Biochemist: The target is an LLM class flavin-dependent oxidoreductase from a Deltaproteobacteria bacterium.

Target sequence: MRFGTFSYNQARPWVAERQAFEELLAQIELTERLGFDDAWFAEHHHSDYGMLASPNLIIAALALRTKRLRFGNLVNVVPLHDPMRLAEECAMLDILTGGRLNVGLGRGVPRDDLKHGLDRDTAQARFEEGMEILHRAWCEETFSYSGKVWQYVDIICRPRPLQRPHPPIYYGATSPESPAMVARRGWNLALSRQPLANCARAIAAYRAERAALGNPRGGGDAIMVRDVYVADTDEQAWEEAAPQITRFWQLATDNVWRGESVSTDDLPRFTERFAYFPGGLTLKRLDEWGTSLVGSPETVIKKARQMIEMARPDCLVGMCSFGGLSHEQIMHSIELFGTRVMPALQREYAAMANPM

Starting binder: MFEELAQRLIGINLEDIERMKELKEELEEELAKKEEEYAENEGDFDIMLQLSYQMTVIRYMIRLLEAGIRKEEAKRQ

Backbone model:
């Protein structure tokens, strides 16, 4: 079992932005010292929901400060990038990290499309063509491309990635669609803050499709993100986390639901989104759905064990920094997770791996 | 109520301007009730989260209906 972190660097208006970035770097460096395996960073724009407009710049800042930690951009919002520029950037990061890069690909949200002057069809074409161009840029010495939205003549990706044939690709499967599609592409599965039962079904479907394909060498990794807050006692953990989980989910809801333009074509998407959390969101429902790990080290160990046994992810990725948590609260939570929770689960996971 | 109104939107005929207007009015009433309830429950984070989620979704539903109404009104001009 691997453990990682996932960071948005959410804006706190009472904290200077420079300070927030310095705090982020210190938090990630602590995770390496504590023996975490991965650090993942989200791309967000135009809101307080996250300040990492380029996760790749944070990875670059950490590449030479770390030795073992793997880094993931989860995800590059493909429609918002020139795909050759993105391919070149990821190749450079792979070299700078010494082959410790994971590349996340995702569609993004309609709100950002509109803010960037992209209609739905153009954004979708950018997404589809961009993913193909990225793959070809890393795998082919030279190629030309002529699509709906991108045209290139005799292009070359230089430098080339250090990892062959390219860095591992992760797909941010935030909707209930196709774990099977991810399996067929030879990609790795990334699951966000969905209910635990949904994650378990998605991972099982992913692995079933891989087995039907003969378990090809590419892909095969499944990561699952949970909100994490550890304190000395359950009471302290909930007292400190409740207002900040509330703030986090309010920002998340606004980022997903609050659009500048809504059309009748959005009705099917509404139906899909509404089915995700029937009856709405409460802290009790989020806890019952297993979207979070909040409590004392002992409580978090018990809940994490249940999640690992049910969903069987290859990596449990903790969102340890959210809402308005202070740097001190985040560092203490990470310290308790790394010194109390991880060692207990690693000992138990080693024993469980023999019968599994 | 919230779930009922959402189900009505899911099943709505986007060519039926009167049904869209009726649902929009009911959603506006529900939104006002939830805004008042939210203000009355400061400090109860479980209730505040549920209400803020519901209000955000209701605002989205209203905007979707407004788009549908405008689209149908444009056809009649």
């Amino acid at each position: 079992m691997r453990f990682g972190t996932f960071s948005y660097n959410q804006a706190r208006p009472w904290v200077a932005e420079r300070q927030a970035f310095e705090e982020l770097l210190a938090q990630i460096e602590l995770t390496e010292r504590l023996g975490f395996d991965d650090a993942w960073f989200a791309e967000h724009h135009h809101s307080d929901y996250g300040m990492l407009a380029s996760p790749n710049l944070i990875i670059a800042a950490l590449a030479l400060r770390t030795k073992r930690l793997r880094f993931g951009n989860l995800v590059n919002v493909v429609p918002l990038h020139d795909p050759m520029r993105l391919a070149e950037e990821c190749a450079m990061l792979d070299i700078l990290t010494g082959g410790r890069l994971n590349v996340g690909l995702g569609r993004g949200v309609p709100r950002d499309d509109l803010k960037h002057g992209l209609d739905r069809d153009t954004a979708q074409a950018r997404f589809e063509e961009g993913m193909e161009i990225l793959h070809r840029a890393w795998c082919e010495e030279t190629f030309s491309y002529s699509g709906k939205v991108w045209q290139y003549v005799d292009i070359i990706c230089r430098p080339r990635p250090l990892q062959r044939p390219h860095p591992p690709i992760y797909y941010g499967a935030t909707s209930p669609e196709s774990p099977a599609m991810v399996a067929r592409r030879g990609w790795n599965l990334a699951l966000s803050r969905q209910p635990l039962a949904n994650c378990a079904r998605a991972i099982a479907a992913y692995r079933a499709e891989r087995a039907a394909l003969g378990n090809p060498r590419g892909g095969g990794d499944a990561i699952m993100v949970r909100d994490v807050y550890v304190a000395d006692t359950d009471e302290q953990a909930w007292e400190e986390a409740a207002p900040q989980i509330t703030r986090f989910w309010q920002l998340a809801t606004d980022n997903v639901w609050r659009g500048e333009s809504v059309s009748t074509d959005d009705l099917p998407r509404f139906t899909e989104r509404f089915a995700y959390f029937p009856g709405g969101l409460t802290l009790k429902r989020l806890d019952e759905w297993g979207t979070s790990l909040v409590g004392s080290p002992e409580t978090v160990i018990k809940k994490a064990r249940q999640m690992i046994e049910m969903a069987r992810p290859d990596c449990l990725v903790g969102m340890c920094s959210f809402g308005g948590l202070s740097h001190e609260q985040i560092m203490h939570s990470i310290e308790l997770f790394g010194t109390r929770v991880m060692p207990a689960l690693q000992r138990e996971y080693a024993a469980m791996a023999n019968p599994m | 109520m919230f779930e009922e109104l959402a189900q009505r939107l899911i099943g709505i005929n986007l060519e039926d301007i009167e049904r869209m207007k009726e649902l929009k009015e009911e959603l506006e009433e529900e939104l006002a009730k939830k805004e008042e309830e939210y203000a009355e429950n400061e400090g109860d984070f479980d209730i505040m989260l549920q209400l803020s989620y519901q209000m955000t979704v209701i605002r989205y539903m209203i905007r979707l209906l407004e788009a549908g109404i405008r689209k149908e009104e444009a056809k009649r001009q």

Structural biologist: All the structures and binding outcomes here are computed predictions, and none has been measured.

Biochemist: What does Y60W do to the binder?

Structural biologist: Y60, on helix 3, lies against the target's W257, V262 and F270. Predicted affinity is essentially unchanged, so the starting design remains the incumbent. Tryptophan keeps those neighbors and also reaches D266, to no evident benefit.

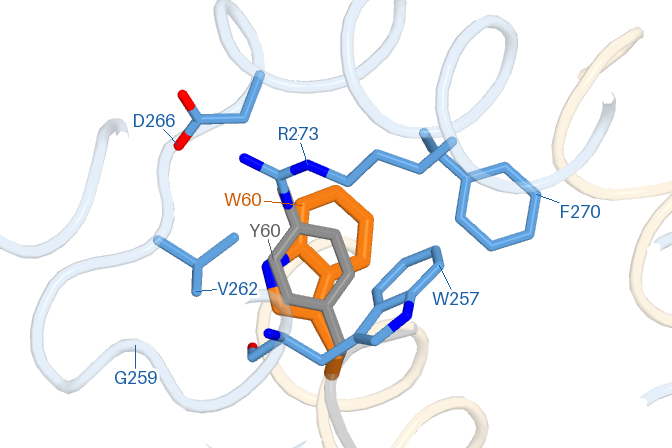
Y60W near target W257, V262, D266 and F270, with the old side chain gray, the new one orange and target residues blue. The close-ups each come from a single predicted structure, whose polar contacts are dashed; the text follows the consensus of the predictions, so the two can differ.

Biochemist: What about Y60E with M61F?

Structural biologist: M61 shares the target's F270 with Y60. The variant underperforms badly in silico and has no reliable docked structure. A carboxylate probably suits this largely nonpolar patch poorly, though the phenylalanine could also be responsible.

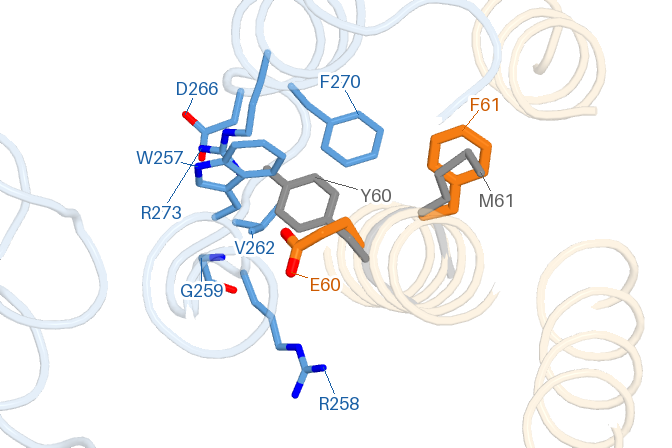
Y60E and M61F with target W257, V262 and F270.

Biochemist: And D46E, M48E and V57M together?

Structural biologist: D46 touches the target's T282 and hydrogen-bonds to the backbone of L283 and K284. M48 grazes Q250, and V57 meets W257 and F270. The combination is predicted to stabilize the complex and becomes the incumbent. E46 keeps the backbone bonds and adds a hydrogen bond to T282, E48 stays peripheral, and M57 meets the same rings. Longer side chains at 46 and 57 may fit better, but their effects can't be separated.

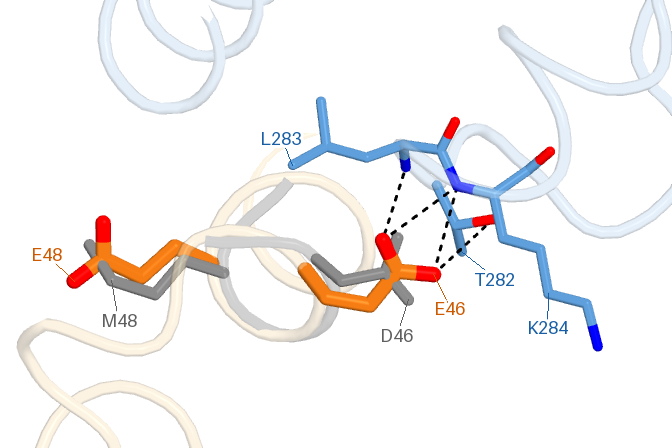
D46E and M48E with target T282, L283 and K284.

Biochemist: How does that design respond to L49Y and M57K?

Structural biologist: L49 rests on the target's L281, T282 and L283, and M57 on W257 and F270. Predicted affinity decreases sharply, and the binder's placement becomes uncertain. Burying a lysine charge or a tyrosine hydroxyl could be costly.

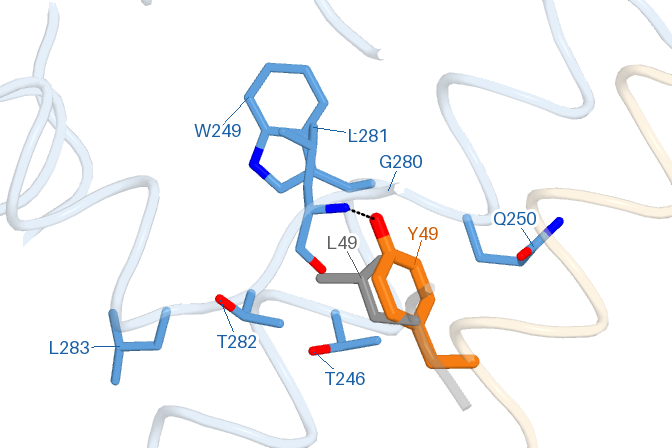
L49Y with target W249, L281, T282 and L283.

Biochemist: What happens with R63A?

Structural biologist: In the incumbent, R63 touches only the target's V262. The variant performs about equally in silico and isn't kept. Alanine still reaches V262, suggesting that the rest of the arginine contributes little here.

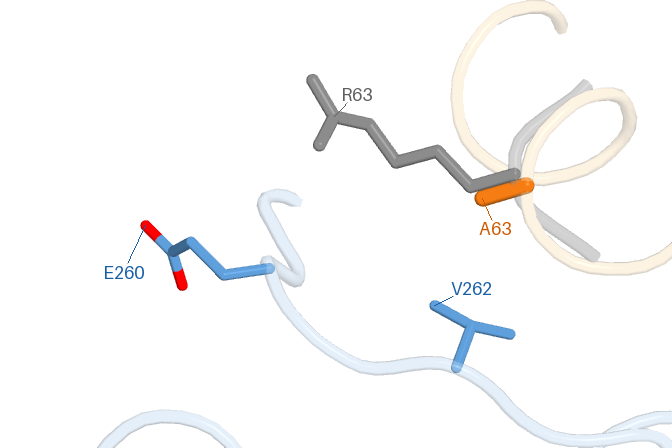
R63A beside target E260 and V262.

Biochemist: And Y60W on this background?

Structural biologist: Y60 still sits against the target's W257, V262 and F270. Predicted affinity increases, making this the incumbent. W60 again adds D266, while binder Y53 gains a hydrogen bond to target R273, and binder L64 reaches target T264. The local contacts match the earlier tryptophan's, so the benefit may depend on subtle repositioning by the mutations retained since.

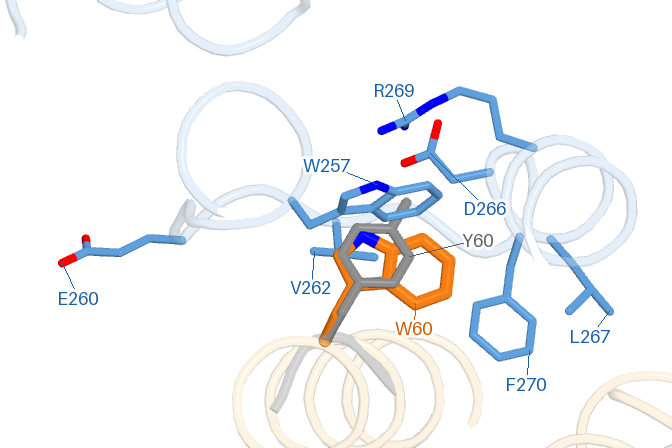
Y60W among target W257, V262, D266 and F270.

Biochemist: What does F45N do?

Structural biologist: F45 covers the target's P243 and T246. Predicted affinity hardly moves, and the incumbent stays. Asparagine keeps only P243, so a ring seems dispensable here.

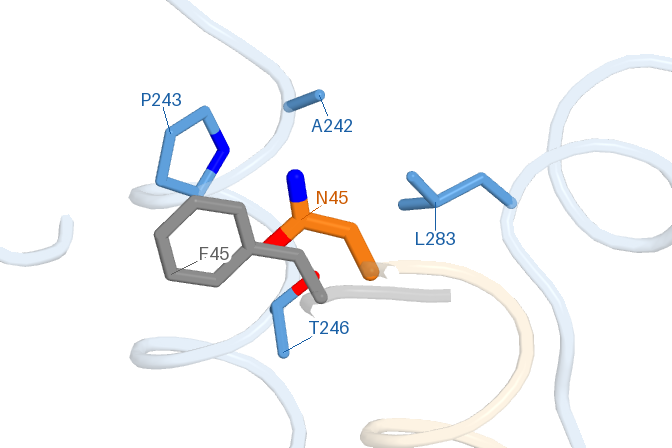
F45N near target P243 and T246.

Biochemist: How about E3Y with Q50H?

Structural biologist: E3, on helix 1, touches the target's F274 and G279, while Q50 touches T282. This pair is predicted to destabilize the complex. Y3 loses G279, and although H50 gains a backbone hydrogen bond to L281, the bond from binder Y53 to target R273 disappears. The binder may be slightly displaced, by either mutation.

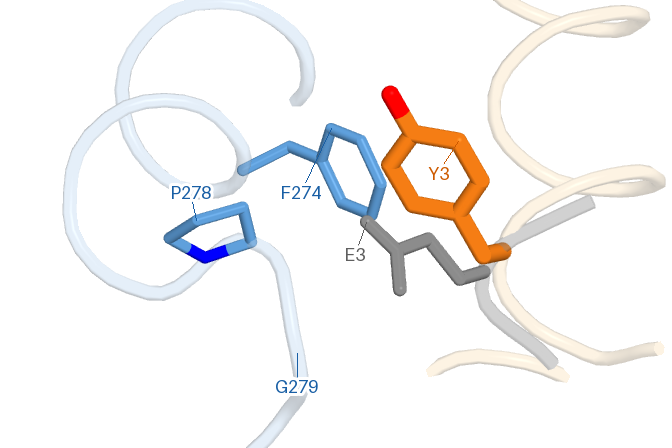
E3Y beside target F274, P278 and G279.

Biochemist: What comes of L9V, R63H and A67D?

Structural biologist: L9 contacts the target's L267 and F270. R63 now hydrogen-bonds to the backbone of W257 and G259, and A67 skims V262 through T264. The variant falls far short of the incumbent in silico. V9 loses F270 and only brushes L267, while H63 retains just V262. D67 bonds to the T264 backbone, but new hydrogen bonds apparently can't offset the losses, perhaps especially the nonpolar contact at 9.

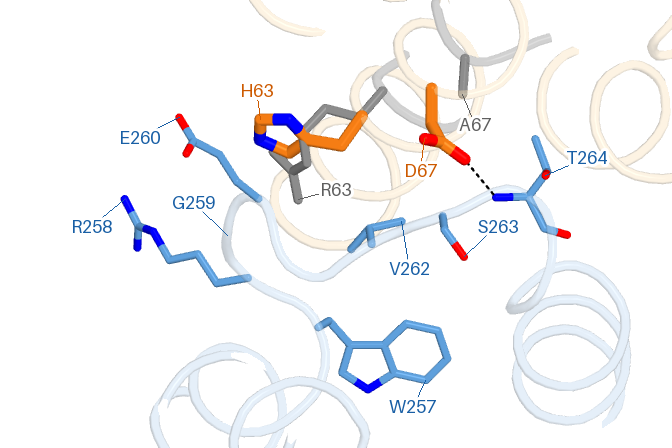
R63H and A67D with target W257, G259, V262, S263 and T264.

Biochemist: And L9F, I10L and K71I?

Structural biologist: Beside L9 on the target's L267 and F270, I10 meets F270, T271 and F274. K71 hardly reaches T264. Predicted affinity decreases steeply, with no trustworthy binding arrangement. All the replacements are hydrophobic, so shape may matter at 9 and 10, although no mutation is isolated.

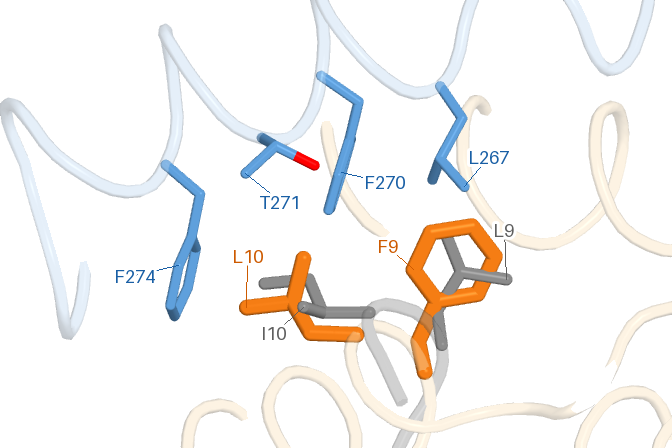
I10L and L9F with target L267, F270, T271 and F274.

Biochemist: What about E46R with Y53F?

Structural biologist: E46 hydrogen-bonds to the backbone of target L283. Y53 lies against T253, G280 and L281 and bonds to R273. The variant underperforms in silico. R46 makes only glancing contact with L283, and F53 picks up F277 but loses R273. Both mutations remove a hydrogen-bond acceptor, and either loss could matter.

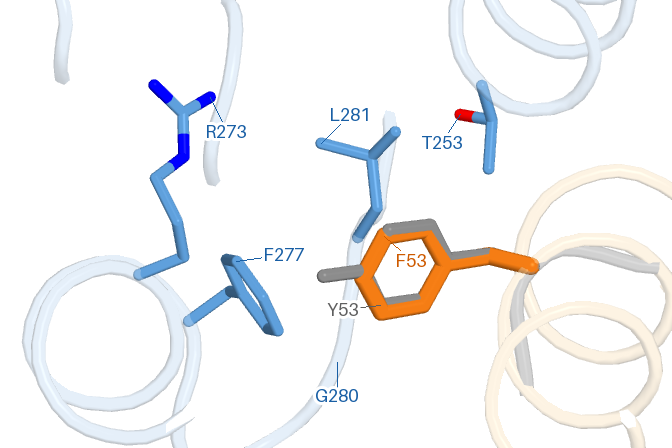
Y53F among target T253, R273, F277, G280 and L281.

Biochemist: How do L49F and R63Q fare?

Structural biologist: L49 now contacts the target's T246 and L281 through L283. R63 bonds to the W257 and G259 backbone and touches E260 and V262. The pair outperforms the incumbent in silico and replaces it. F49 leaves L283 but reaches W249, Q250 and L286, while Q63 keeps only V262. The E46 bond to target L283 also goes. Better filling of the pocket around 49 plausibly outweighs the lost hydrogen bonds, though Q63 may contribute.

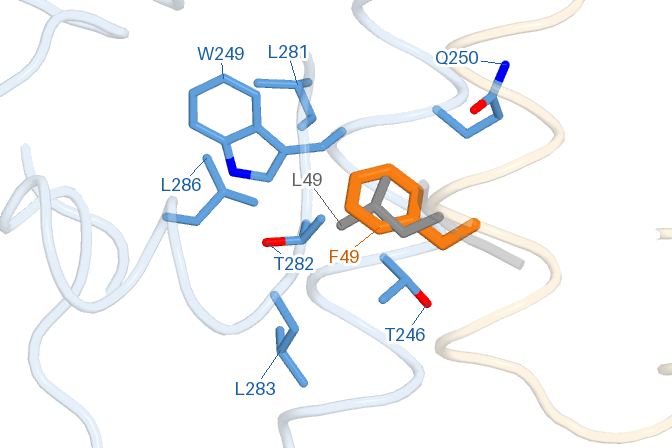
L49F among target T246, W249, Q250, L281 and L286.

Biochemist: What happens with F45Y, S52F and W60I?

Structural biologist: F45 lies on the target's A242, P243 and T246, S52 grazes Q250, and W60 spans W257, V262, D266 and F270. They are predicted to destabilize the complex severely. I60 retains only W257, and Y45 shifts toward W238 and E239. F52 moves onto T246, W249 and Q250, possibly crowding binder F49, which loses Q250. Both that crowding and the missing tryptophan ring are plausible causes.

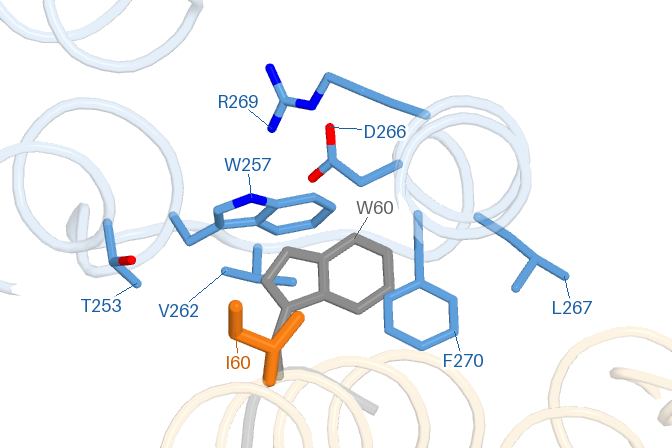
W60I with target W257, V262, D266 and F270.

Biochemist: And A6P alone?

Structural biologist: A6 nestles against the target's F270 and F274. Predicted affinity decreases greatly, and no dependable complex emerges. Proline lacks the backbone NH that a helix needs, so it probably distorts helix 1 where it meets those rings.

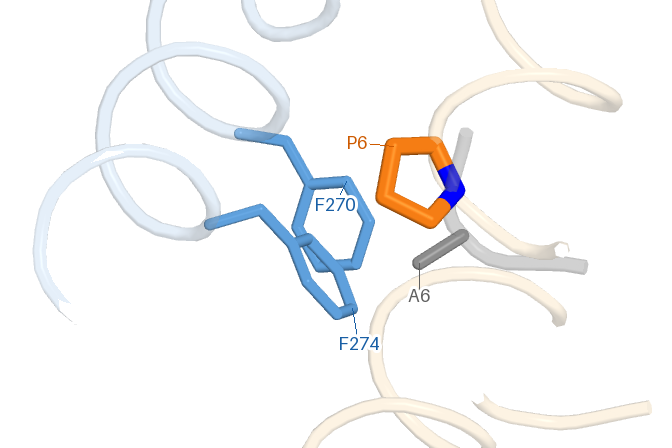
A6P beside target F270 and F274.

Biochemist: What about E3D with I10R?

Structural biologist: E3 touches the target's F274 and G279, and I10 contacts F270, T271 and F274. In silico, the variant underperforms by a wide margin. D3 loses F274 but bonds to the G279 backbone. R10 keeps the isoleucine's neighbors, yet binder A6 loses target F270. A long, charged side chain may fit poorly here, though D3 could share the blame.

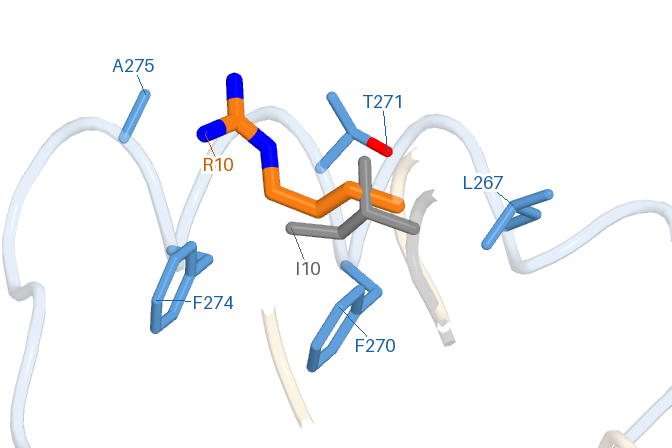
I10R among target F270, T271 and F274.

Biochemist: And I10E?

Structural biologist: This replaces the same isoleucine, against the target's F270, T271 and F274. It is predicted to destabilize the complex strongly, leaving the binding mode unresolved. Glutamate would probably lose its surrounding water with little compensation. Together with the arginine variant, that suggests this site disfavors either charge.

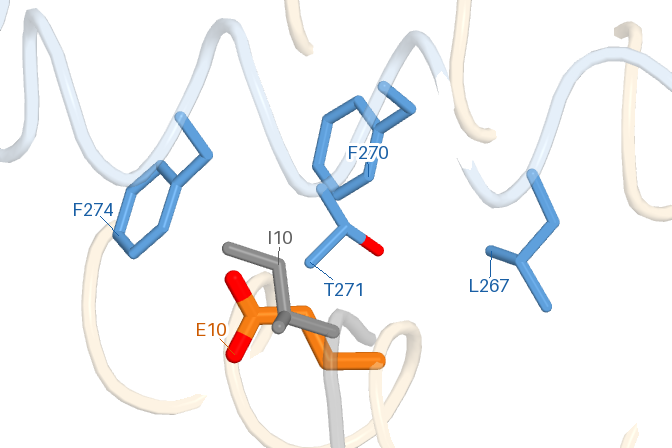
I10E with target F270, T271 and F274.

Biochemist: Which design is best overall?

Structural biologist: The incumbent carrying D46E, M48E, L49F, V57M, Y60W and R63Q. Its interface is confidently modelled, and its predicted affinity is far above the starting design's.

Final binder: MFEELAQRLIGINLEDIERMKELKEELEEELAKKEEEYAENEGDFEIEFQLSYQMTMIRWMIQLLEAGIRKEEAKRQ

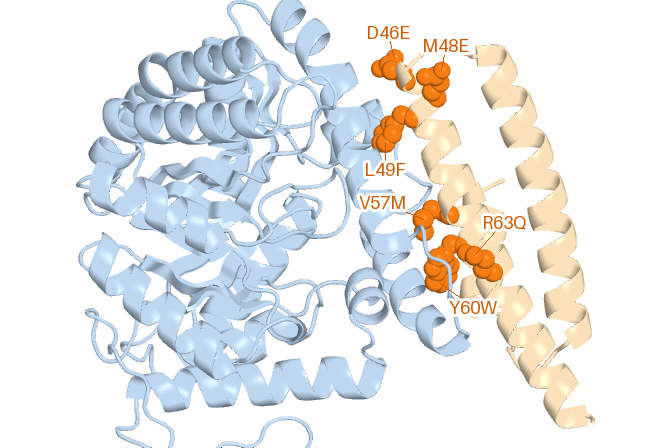
The final complex, with the target pale blue, the binder pale orange and side chains that differ from the start as orange spheres.

Biochemist: So what does this target want from a binder?

Structural biologist: The predictions favor close nonpolar contact around the target's W257, L267, F270 and F274. Binder helix 1 supplies a small alanine at 6, leucine at 9 and isoleucine at 10. Helix 3 supplies methionines at 57 and 61 and a large aromatic at 60, ideally tryptophan in this background. They also favor phenylalanine at 49, near target W249 and L286, tyrosine at 53 to bond with target R273, and probably glutamate at 46. Binder positions 45 and 63 appear more forgiving.

The clearest things to avoid are proline at 6 and a charge at 10. Charges at 57 or 60, a smaller residue at 60, reshaping 9 and bulk at 52 also look unfavorable, though that evidence comes from combined mutations. Extra hydrogen bonds are not predicted to rescue a poor nonpolar fit.